Residue choices at the interface between a nanobody and an ArsR family transcriptional regulator

The target is an ArsR family transcriptional regulator, possibly a single domain of it; proteins of this family bind DNA, and many respond to metal ions.

Target sequence: MPKISTEKKDKIKEQIIFYLYSIFPKQIFTSDIAKELARDEEFIKDLLRDLEKNELVVKIKKNPQGTEYIRRSRWRISNKAHEIYQRSQKKSFTSEDI

The binder is a nanobody of 120 residues, numbered here sequentially along the chain.

Starting binder sequence: QVQLQESGGGLVQAGGSLRLSCAASGSIDEDYYMGWYRQAPGKQRELLASIFYDGSTFYADSVKDRFTISRDNAKNTVYLQINSLKPEDTAVYYCNSADALDLSPGSDYWGQGTQVTVSS

Structure prediction before any mutation:
Amino acid sequence: MPKISTEKKDKIKEQIIFYLYSIFPKQIFTSDIAKELARDEEFIKDLLRDLEKNELVVKIKKNPQGTEYIRRSRWRISNKAHEIYQRSQKKSFTSEDI
Amino acid sequence: QVQLQESGGGLVQAGGSLRLSCAASGSIDEDYYMGWYRQAPGKQRELLASIFYDGSTFYADSVKDRFTISRDNAKNTVYLQINSLKPEDTAVYYCNSADALDLSPGSDYWGQGTQVTVSS
């Protein structure tokens, strides 16, 4: 598979965080995030795993009654990331805009 | 389908505390969350705190050291403990409940609100 640059991955990660922030406190499945961003689901899943490792998103476990949901991951912005984004006075990237 | 009733508002002196309650009728346990908002005159409604099905919580930065959300599942009730109150906390406080997976406009349930007035 062609290698996607770190800069492009970071930009797509920011799009994921922004989208999750915009729907907070709502949650959304990985597949629906991928659909929203017009990206491959496995690619979005890998980015979500990275974001989760850095505590920027939270994977939501299904309630005990929904066995079908056990296999599908749902996501929400983390409290840490929400606080940072809500302050919005500091840019989440350094201004290498372009 | 879900009805929410807030209580516990009132007039309180600066530095004081109140405990707001929100009783829910109907089922709120699957993918639902509950939360508290407030709206001061001429301002937009702001999210203060949420409690999710798994018991995890969120607090807005402006209140996280003074406000505490909790839930009593046996009573189907959510509480907001509001401490160290300041005049700028004066607002109508609203309880909210929603299906976390339903992004449809107007899918949320809201209470009628309870007035909190903080005198200096």

Every structure, gain, loss and tie described below was computed, and none was measured. Whether any of these designs binds in reality is unknown.

In the starting model, the nanobody sat on a surface where greasy and charged residues lie side by side. The binder's F52 and F58, both in CDR2, rested on the target's F24; F52 also touched the target's P25 and R76, and F58 the target's N79 and H82. Binder Y33 lay against the target's P25 and K26. Acidic binder residues faced basic target ones: D31 paired with R74, D61 with R87 and D108 with K26. In CDR3, A100 met the target's Q27 and L101 reached Q27, F29 and R74. Each trial below was made on the best design so far.

Trial 1 combined F52L, F58N and A98F. F52 and F58 held the aromatic contacts just described, while A98 in CDR3 came only marginally near the target's K26. In silico, F52L+F58N+A98F should greatly lower affinity for the target, so the starting design was kept. The model gave no trustworthy placement for the variant, and its new contacts cannot be read. Replacing two aromatic rings with smaller side chains, one of them polar, probably cost greasy contact, but the three effects cannot be separated.

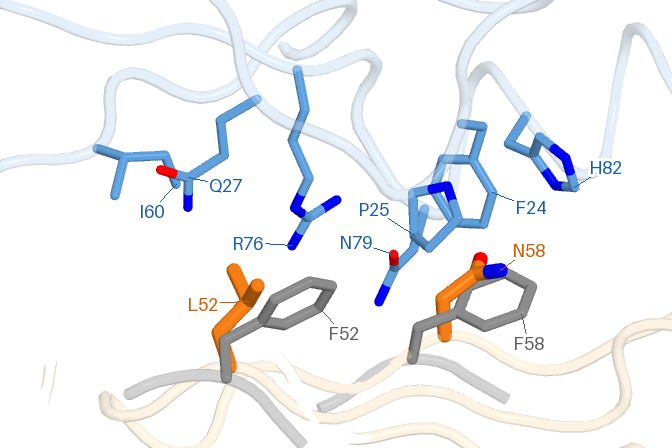
Close-up of F52L and F58N near the target's F24, P25, R76, N79 and H82, with the old side chains gray, the new ones orange and the target's residues blue. Throughout, dashed lines are the polar contacts of just the one model drawn; some don't hold up in repeat predictions, and the text doesn't count them.

Trial 2 combined E30N, D31G and F52I. In CDR1, E30 lay at the edge of contact with the target's N63 and Q65, and D31 formed a salt bridge with the target's R74. F52 was again the residue against F24, P25 and R76. Predicted binding by the E30N+D31G+F52I variant trailed that of the best design so far by a wide margin, and nothing was carried forward. No reliable pose emerged. Glycine cannot supply the charge that D31 offered to R74, which may be part of the reason, though the trial does not isolate it.

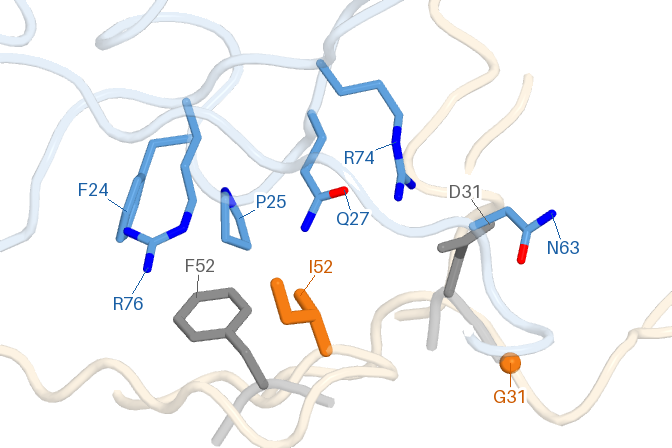
Close-up of F52I and D31G, with the target's F24, P25, R74 and R76 among the residues drawn.

Trial 3 was a single replacement, A100L, in CDR3. A100 touched the target's Q27 and shared a backbone-to-backbone hydrogen bond with it. The predicted affinity of A100L was flagged as sharply down, and alanine stayed. The modelling could not place this variant dependably, so the contacts offer no direct explanation. Leucine is much bulkier than alanine, and a lack of room beside the target is a plausible cause.

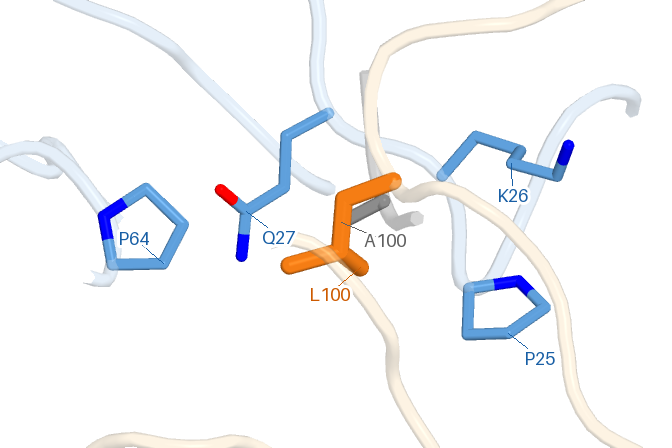
Close-up of A100L near the target's P25, K26, Q27 and P64.

Trial 4 combined F52W, Y53S and S56D, all in CDR2. F52 lay on the target's F24, P25 and R76; Y53 grazed the target's N63; S56 made a hydrogen bond to the target's R76. In the F52W+Y53S+S56D variant, the predicted interaction with the target was strengthened, and all three replacements were carried forward. W52 kept the old contacts, added the target's I60, and made a side-chain hydrogen bond to the backbone of P25. S53 bonded to the backbone of K62 and to Y69 and touched P64, while D56 formed a salt bridge with R76. The binder also shifted, giving up some CDR3 contacts with K26 and Q27 and gaining CDR1 contacts with Y69 and Q27. A larger aromatic surface and a new opposite charge both suit this patch, but the trial does not divide the credit.

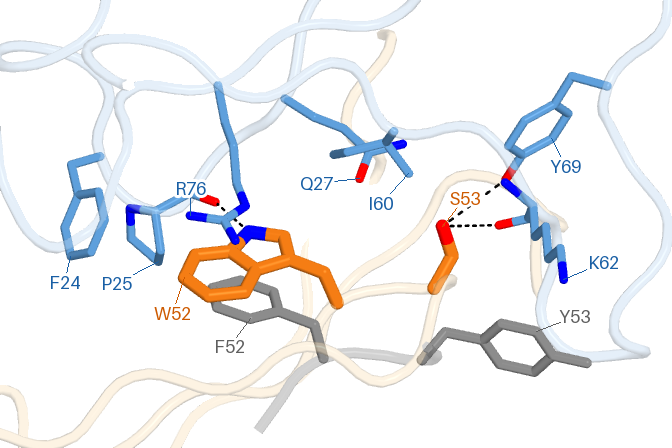
Close-up of F52W and Y53S, with the target's F24, P25, I60, K62, Y69 and R76 among the residues drawn.

Trial 5 was D31N alone. D31 now held the target's R74 through a salt bridge and the target's Q27 through a backbone hydrogen bond. The D31N form of the binder was predicted to grip the target less tightly, and aspartate was retained. N31 still made a hydrogen bond to R74, but without a negative charge it could not form the salt bridge, a likely part of the loss. The pose shifted too: E30 left the target's Y69, while D99 and A100 regained backbone bonds to K26 and Q27.

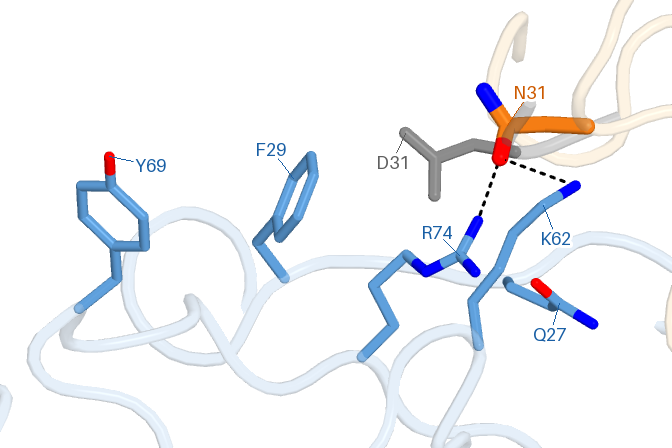
Close-up of D31N near the target's Q27, F29, K62, Y69 and R74.

Trial 6 combined D31V, S53Q and D108V. D31 had its links to the target's Q27 and R74, S53 its hydrogen bonds to Y69 and the backbone of K62 as well as contact with P64, and D108 a salt bridge with the target's K26. For D31V+S53Q+D108V, predicted target affinity was far lower than that of the best design so far, which stood unchanged. V31 had no lasting contact with the target, Q53 kept only P64, and V108 merely rested against K26. Two salt bridges disappeared with the two acids, a reasonable explanation for some of the loss, although the pose also moved.

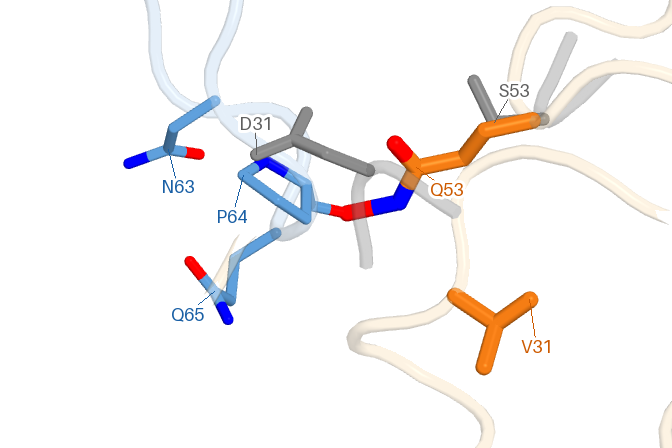
Close-up of S53Q and D31V, the old binder laid onto the new pose, near the target's N63, P64 and Q65.

Trial 7 combined D31E, Y33N and W52S. D31 and W52 made the contacts already described, and Y33 lay against the target's P25 and K26. In silico, D31E+Y33N+W52S should lower affinity for the target by a large amount, and none of the three was kept. The model did not settle on a believable pose. D31E preserved the charge, but the other two replacements exchanged aromatic rings for small polar side chains, which probably suit the greasy surface of F24 and P25 poorly.

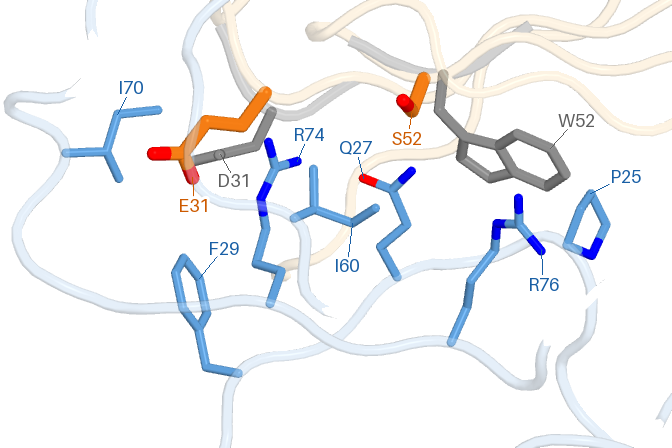
Close-up of D31E and W52S, with the target's P25, I60, R74 and R76 among the residues drawn.

Trial 8 combined D29S in CDR1, Y59F in CDR2 and D102W in CDR3. None of the three original residues had a lasting contact with the target in the current pose. Predicted binding by the D29S+Y59F+D102W variant surpassed that of the best design so far, so all three replacements were carried forward. The new side chains had no steady contact either, and Y33 even lost its hold on the target's K26. The contacts therefore do not explain the gain, and it cannot be assigned to any one replacement.

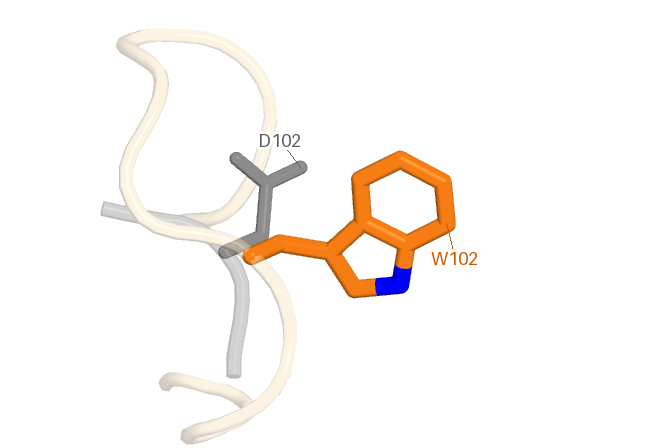
Close-up of D102W, with no target residue close enough to be drawn.

Trial 9 combined S53F, L103Y and D108G. S53 bonded to the target's Y69 and the backbone of K62 and touched N63 and P64; L103 came only loosely near the target's Y19 and D32; D108 paired with the target's K26. The predicted affinity of S53F+L103Y+D108G was flagged as far down, and the previous design was retained. No pose could be trusted. Phenylalanine cannot replace serine's side-chain hydrogen bonds, nor glycine the charge of aspartate, so either change may have contributed.

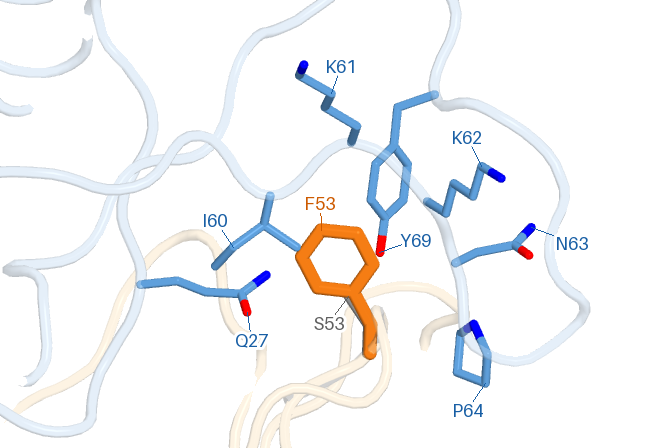
Close-up of S53F, the variant laid onto the earlier design's pose, with the target's K62, N63, P64 and Y69 among the residues drawn.

Trial 10 combined D56T, F58N and A98V. D56 held the target's R76 by a salt bridge, F58 covered F24, N79 and H82, and A98 rested on the target's K26. In the D56T+F58N+A98V variant, the predicted interaction with the target was severely weakened, and the best design so far remained in place. The new arrangement was too uncertain to interpret. Threonine has no charge to offer R76, and asparagine is smaller and more polar than phenylalanine; both are probable, but unseparated, costs.

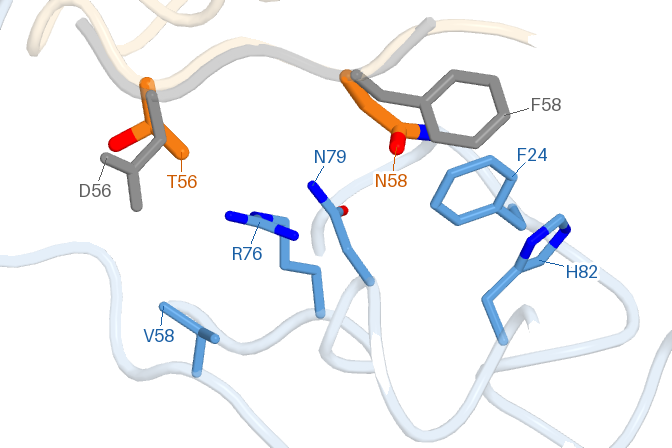
Close-up of F58N and D56T, the variant laid onto the earlier design's pose, near the target's F24, V58, R76, N79 and H82.

Trial 11 combined Y32L, F58K and L103A. Y32 in CDR1 touched the target's P64, F58 held its usual three neighbors, and L103 was only marginally placed near Y19 and D32. The Y32L+F58K+L103A form of the binder was predicted to grip the target much less tightly, and it was set aside. Again there was no dependable pose. A charged lysine in place of an aromatic ring is a poor match for the target's F24, a possible reason among three changes.

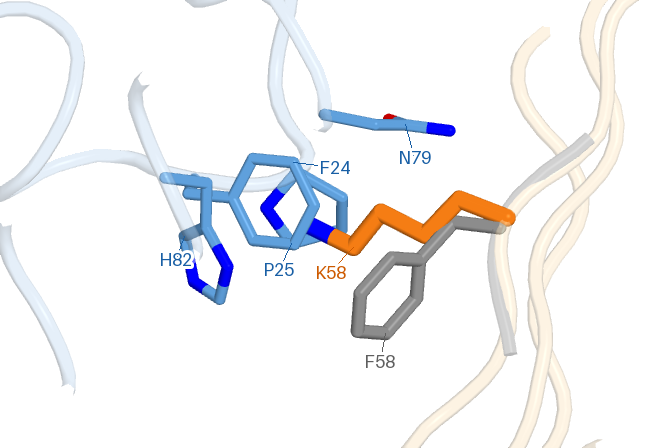
Close-up of F58K, the variant laid onto the earlier design's pose, near the target's F24, P25, N79 and H82.

Trial 12 tested F58L alone, with F58 again lying against the target's F24, N79 and H82. For F58L, predicted target affinity was far lower than that of the best design so far, and phenylalanine stayed. L58 touched only N79. Leucine is greasy but smaller and not aromatic, which may explain the lost contact with F24 and H82. The pose also shifted, and CDR1 gave up its contacts with the target's Y69 and P64.

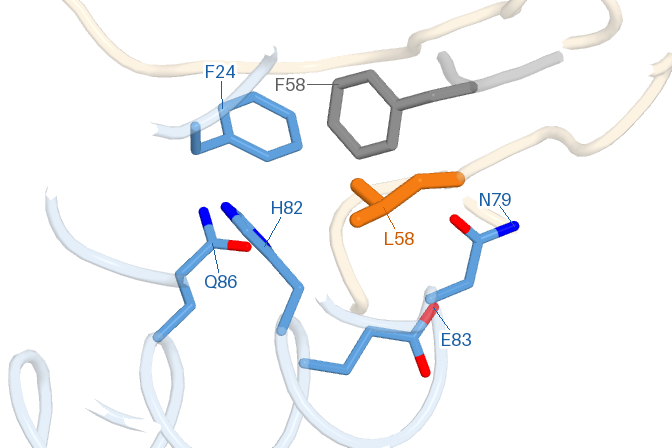
Close-up of F58L near the target's F24, N79, H82, E83 and Q86.

Trial 13 tested W52Y alone. W52 covered the target's F24, P25, I60 and R76 and bonded through its side chain to the backbone of P25. In silico, W52Y should markedly lower affinity for the target, and tryptophan was kept. Y52 reached only P25 and R76, and S53 lost its bond to the backbone of K62. Tyrosine is aromatic but smaller than tryptophan, so reduced coverage is the likely reason.

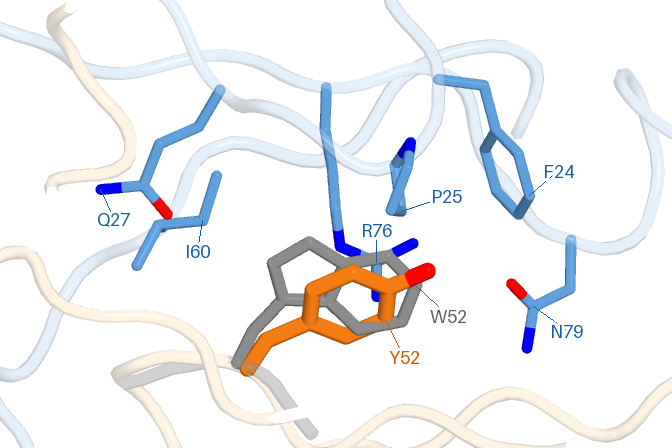
Close-up of W52Y, with the target's F24, P25, I60 and R76 among the residues drawn.

Trial 14 tested W52L alone, starting from the same tryptophan contacts. Predicted binding by the W52L variant trailed far behind that of the best design so far, which again stood. L52 touched only R76. Leucine's smaller side chain probably left much of the greasy patch uncovered; a salt bridge between the binder's K64 and the target's E83 appeared in the shifted pose but did not offset the predicted loss.

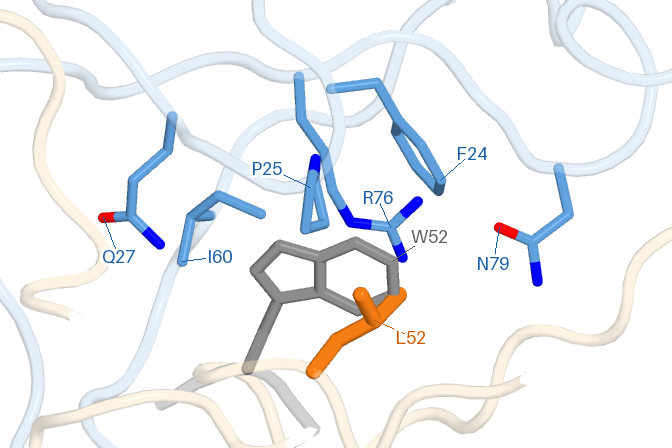
Close-up of W52L, with the target's F24, P25, I60 and R76 among the residues drawn.

Trial 15 combined S53F, D56E and T57V. S53 had its hydrogen bonds to the target's Y69 and the backbone of K62, D56 its salt bridge with R76, and T57 a backbone hydrogen bond to the target's N79. The predicted affinity of S53F+D56E+T57V was flagged as strongly down, and nothing was carried forward. E56 kept the salt bridge and V57 the backbone bond. F53 still touched N63 and P64 but made neither of serine's hydrogen bonds, which it has no polar group to form. That is the clearest local loss, though contacts made by E30, Y32 and D54 disappeared as well.

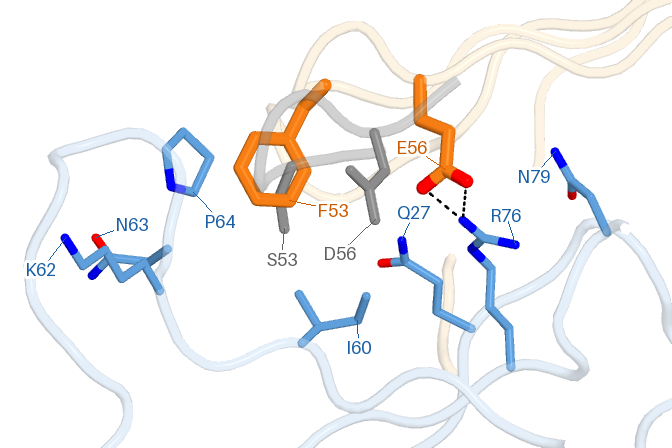
Close-up of S53F and D56E, with the target's K62, N63, P64 and R76 among the residues drawn.

Trial 16 tested S107G alone, in CDR3, where S107 had no lasting contact with the target. In the S107G variant, the predicted interaction with the target was strengthened, and glycine was carried forward. G107 did not touch the target either, so the effect must be indirect. Elsewhere, W102 gained a side-chain hydrogen bond to the backbone of Q27, D31 lay against R74, and Y33 returned to K26. Losing a side chain may have let the loop settle differently, but the contacts do not prove it.

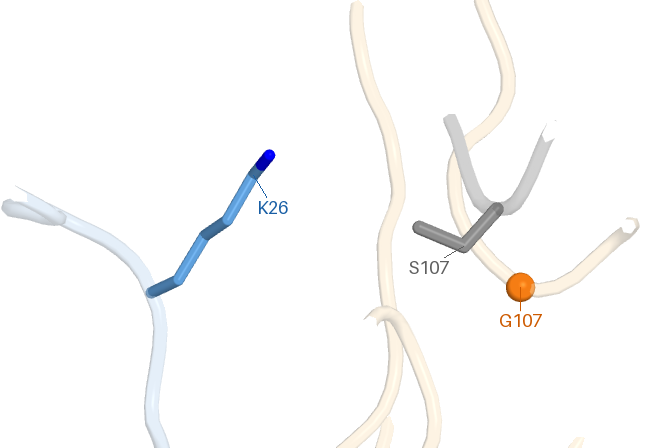
Close-up of S107G near the target's K26.

Trial 17 combined D31S, F58L and W102D. D31 held the target's R74, Q27 and Y69; F58 covered F24, N79 and H82; W102 now lay on I23 and K26 and bonded to the backbone of Q27. The D31S+F58L+W102D form of the binder was predicted to grip the target about as tightly, so the best design so far was left as it was. S31 touched only P64, L58 kept F24 and N79, and D102 made a backbone hydrogen bond to K26. In the shifted pose, L47 reached H82 and W52 reached Q27, which may have compensated for lost contacts.

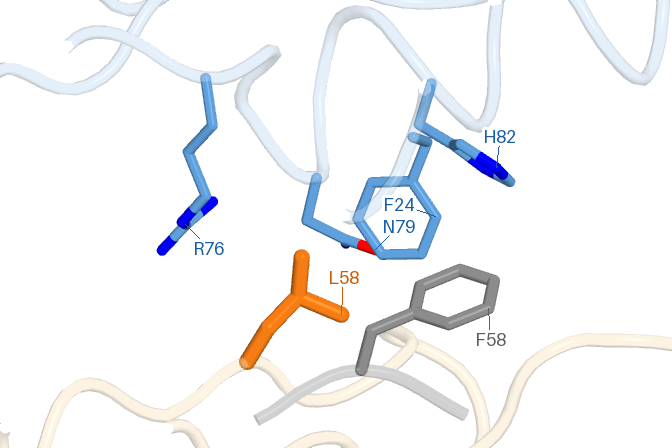
Close-up of F58L, made together with D31S and W102D, near the target's F24, R76, N79 and H82.

Trial 18 combined F58L, A98G and W102D. F58 and W102 had the contacts just given, and A98 rested on the target's K26. For F58L+A98G+W102D, predicted target affinity was lower than that of the best design so far, and none of the changes was adopted. L58 kept all three of its neighbors, but G98 lost K26, and D102 exchanged the aromatic contacts for a backbone bond to K26. Losing side-chain surface at 98 and 102 is a possible cause; the shifted pose prevents a firmer answer.

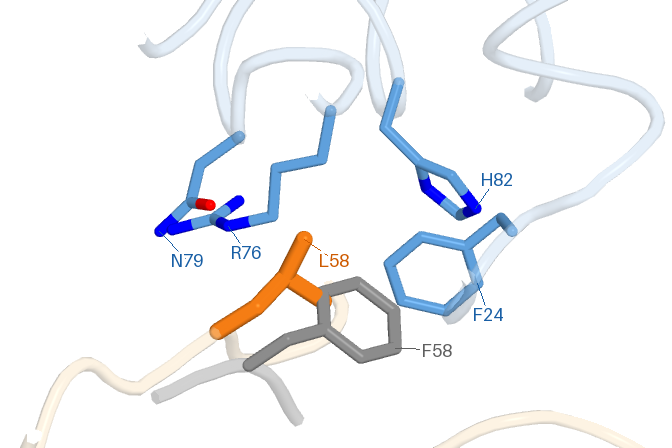
Close-up of F58L, made together with A98G and W102D, near the target's F24, R76, N79 and H82.

The best design overall was therefore the one from trial 16, carrying F52W, Y53S, S56D, D29S, Y59F, D102W and S107G. Its predicted affinity was far better than that of the starting design.

Final binder sequence: QVQLQESGGGLVQAGGSLRLSCAASGSISEDYYMGWYRQAPGKQRELLASIWSDGDTFFADSVKDRFTISRDNAKNTVYLQINSLKPEDTAVYYCNSADALWLSPGGDYWGQGTQVTVSS

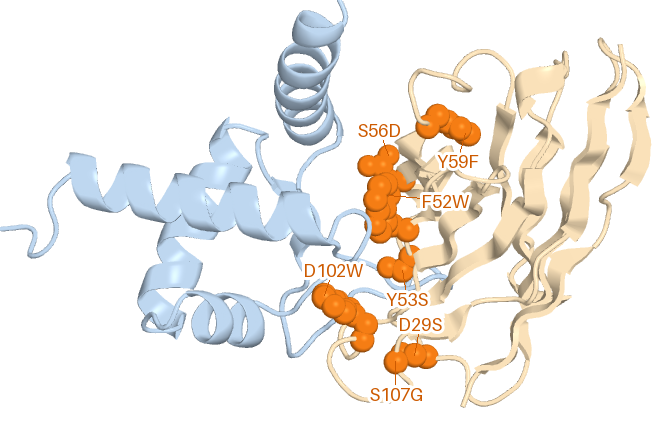
The whole final complex, with the target pale blue, the binder pale orange and the side chains that differ from the start shown as orange spheres.

Taken together, the predictions favor a binder that covers the target's greasy patch with large aromatic side chains and meets its basic residues with acids. Position 52 matters most clearly: tryptophan spans F24, P25, I60 and R76, and tyrosine and leucine each failed there when tested alone. Phenylalanine is favored at 58 against F24, N79 and H82. Leucine alone was far worse there, yet it was tolerated in one later combination, so the need depends on its surroundings.

Aspartate is favored at 31, facing R74. Asparagine alone was worse, although serine appeared in the combination that came out level. Aspartate at 56 for R76 and at 108 for K26 is also supported, but only by combined changes, and glutamate at 56 kept its salt bridge in a variant that still fell far behind. At 53, a small polar serine suits K62 and Y69; glutamine and phenylalanine appeared only in losing combinations.

In CDR3, small residues are favored at 100, where leucine alone failed, and at 107, where glycine alone helped. Alanine at 98 is a more tentative choice, and the value of tryptophan at 102 remains unresolved. The predictions advise against shrinking the aromatic residue at 52, adding bulk at 100, or removing acids that face the target's arginines and lysine without a compensating contact.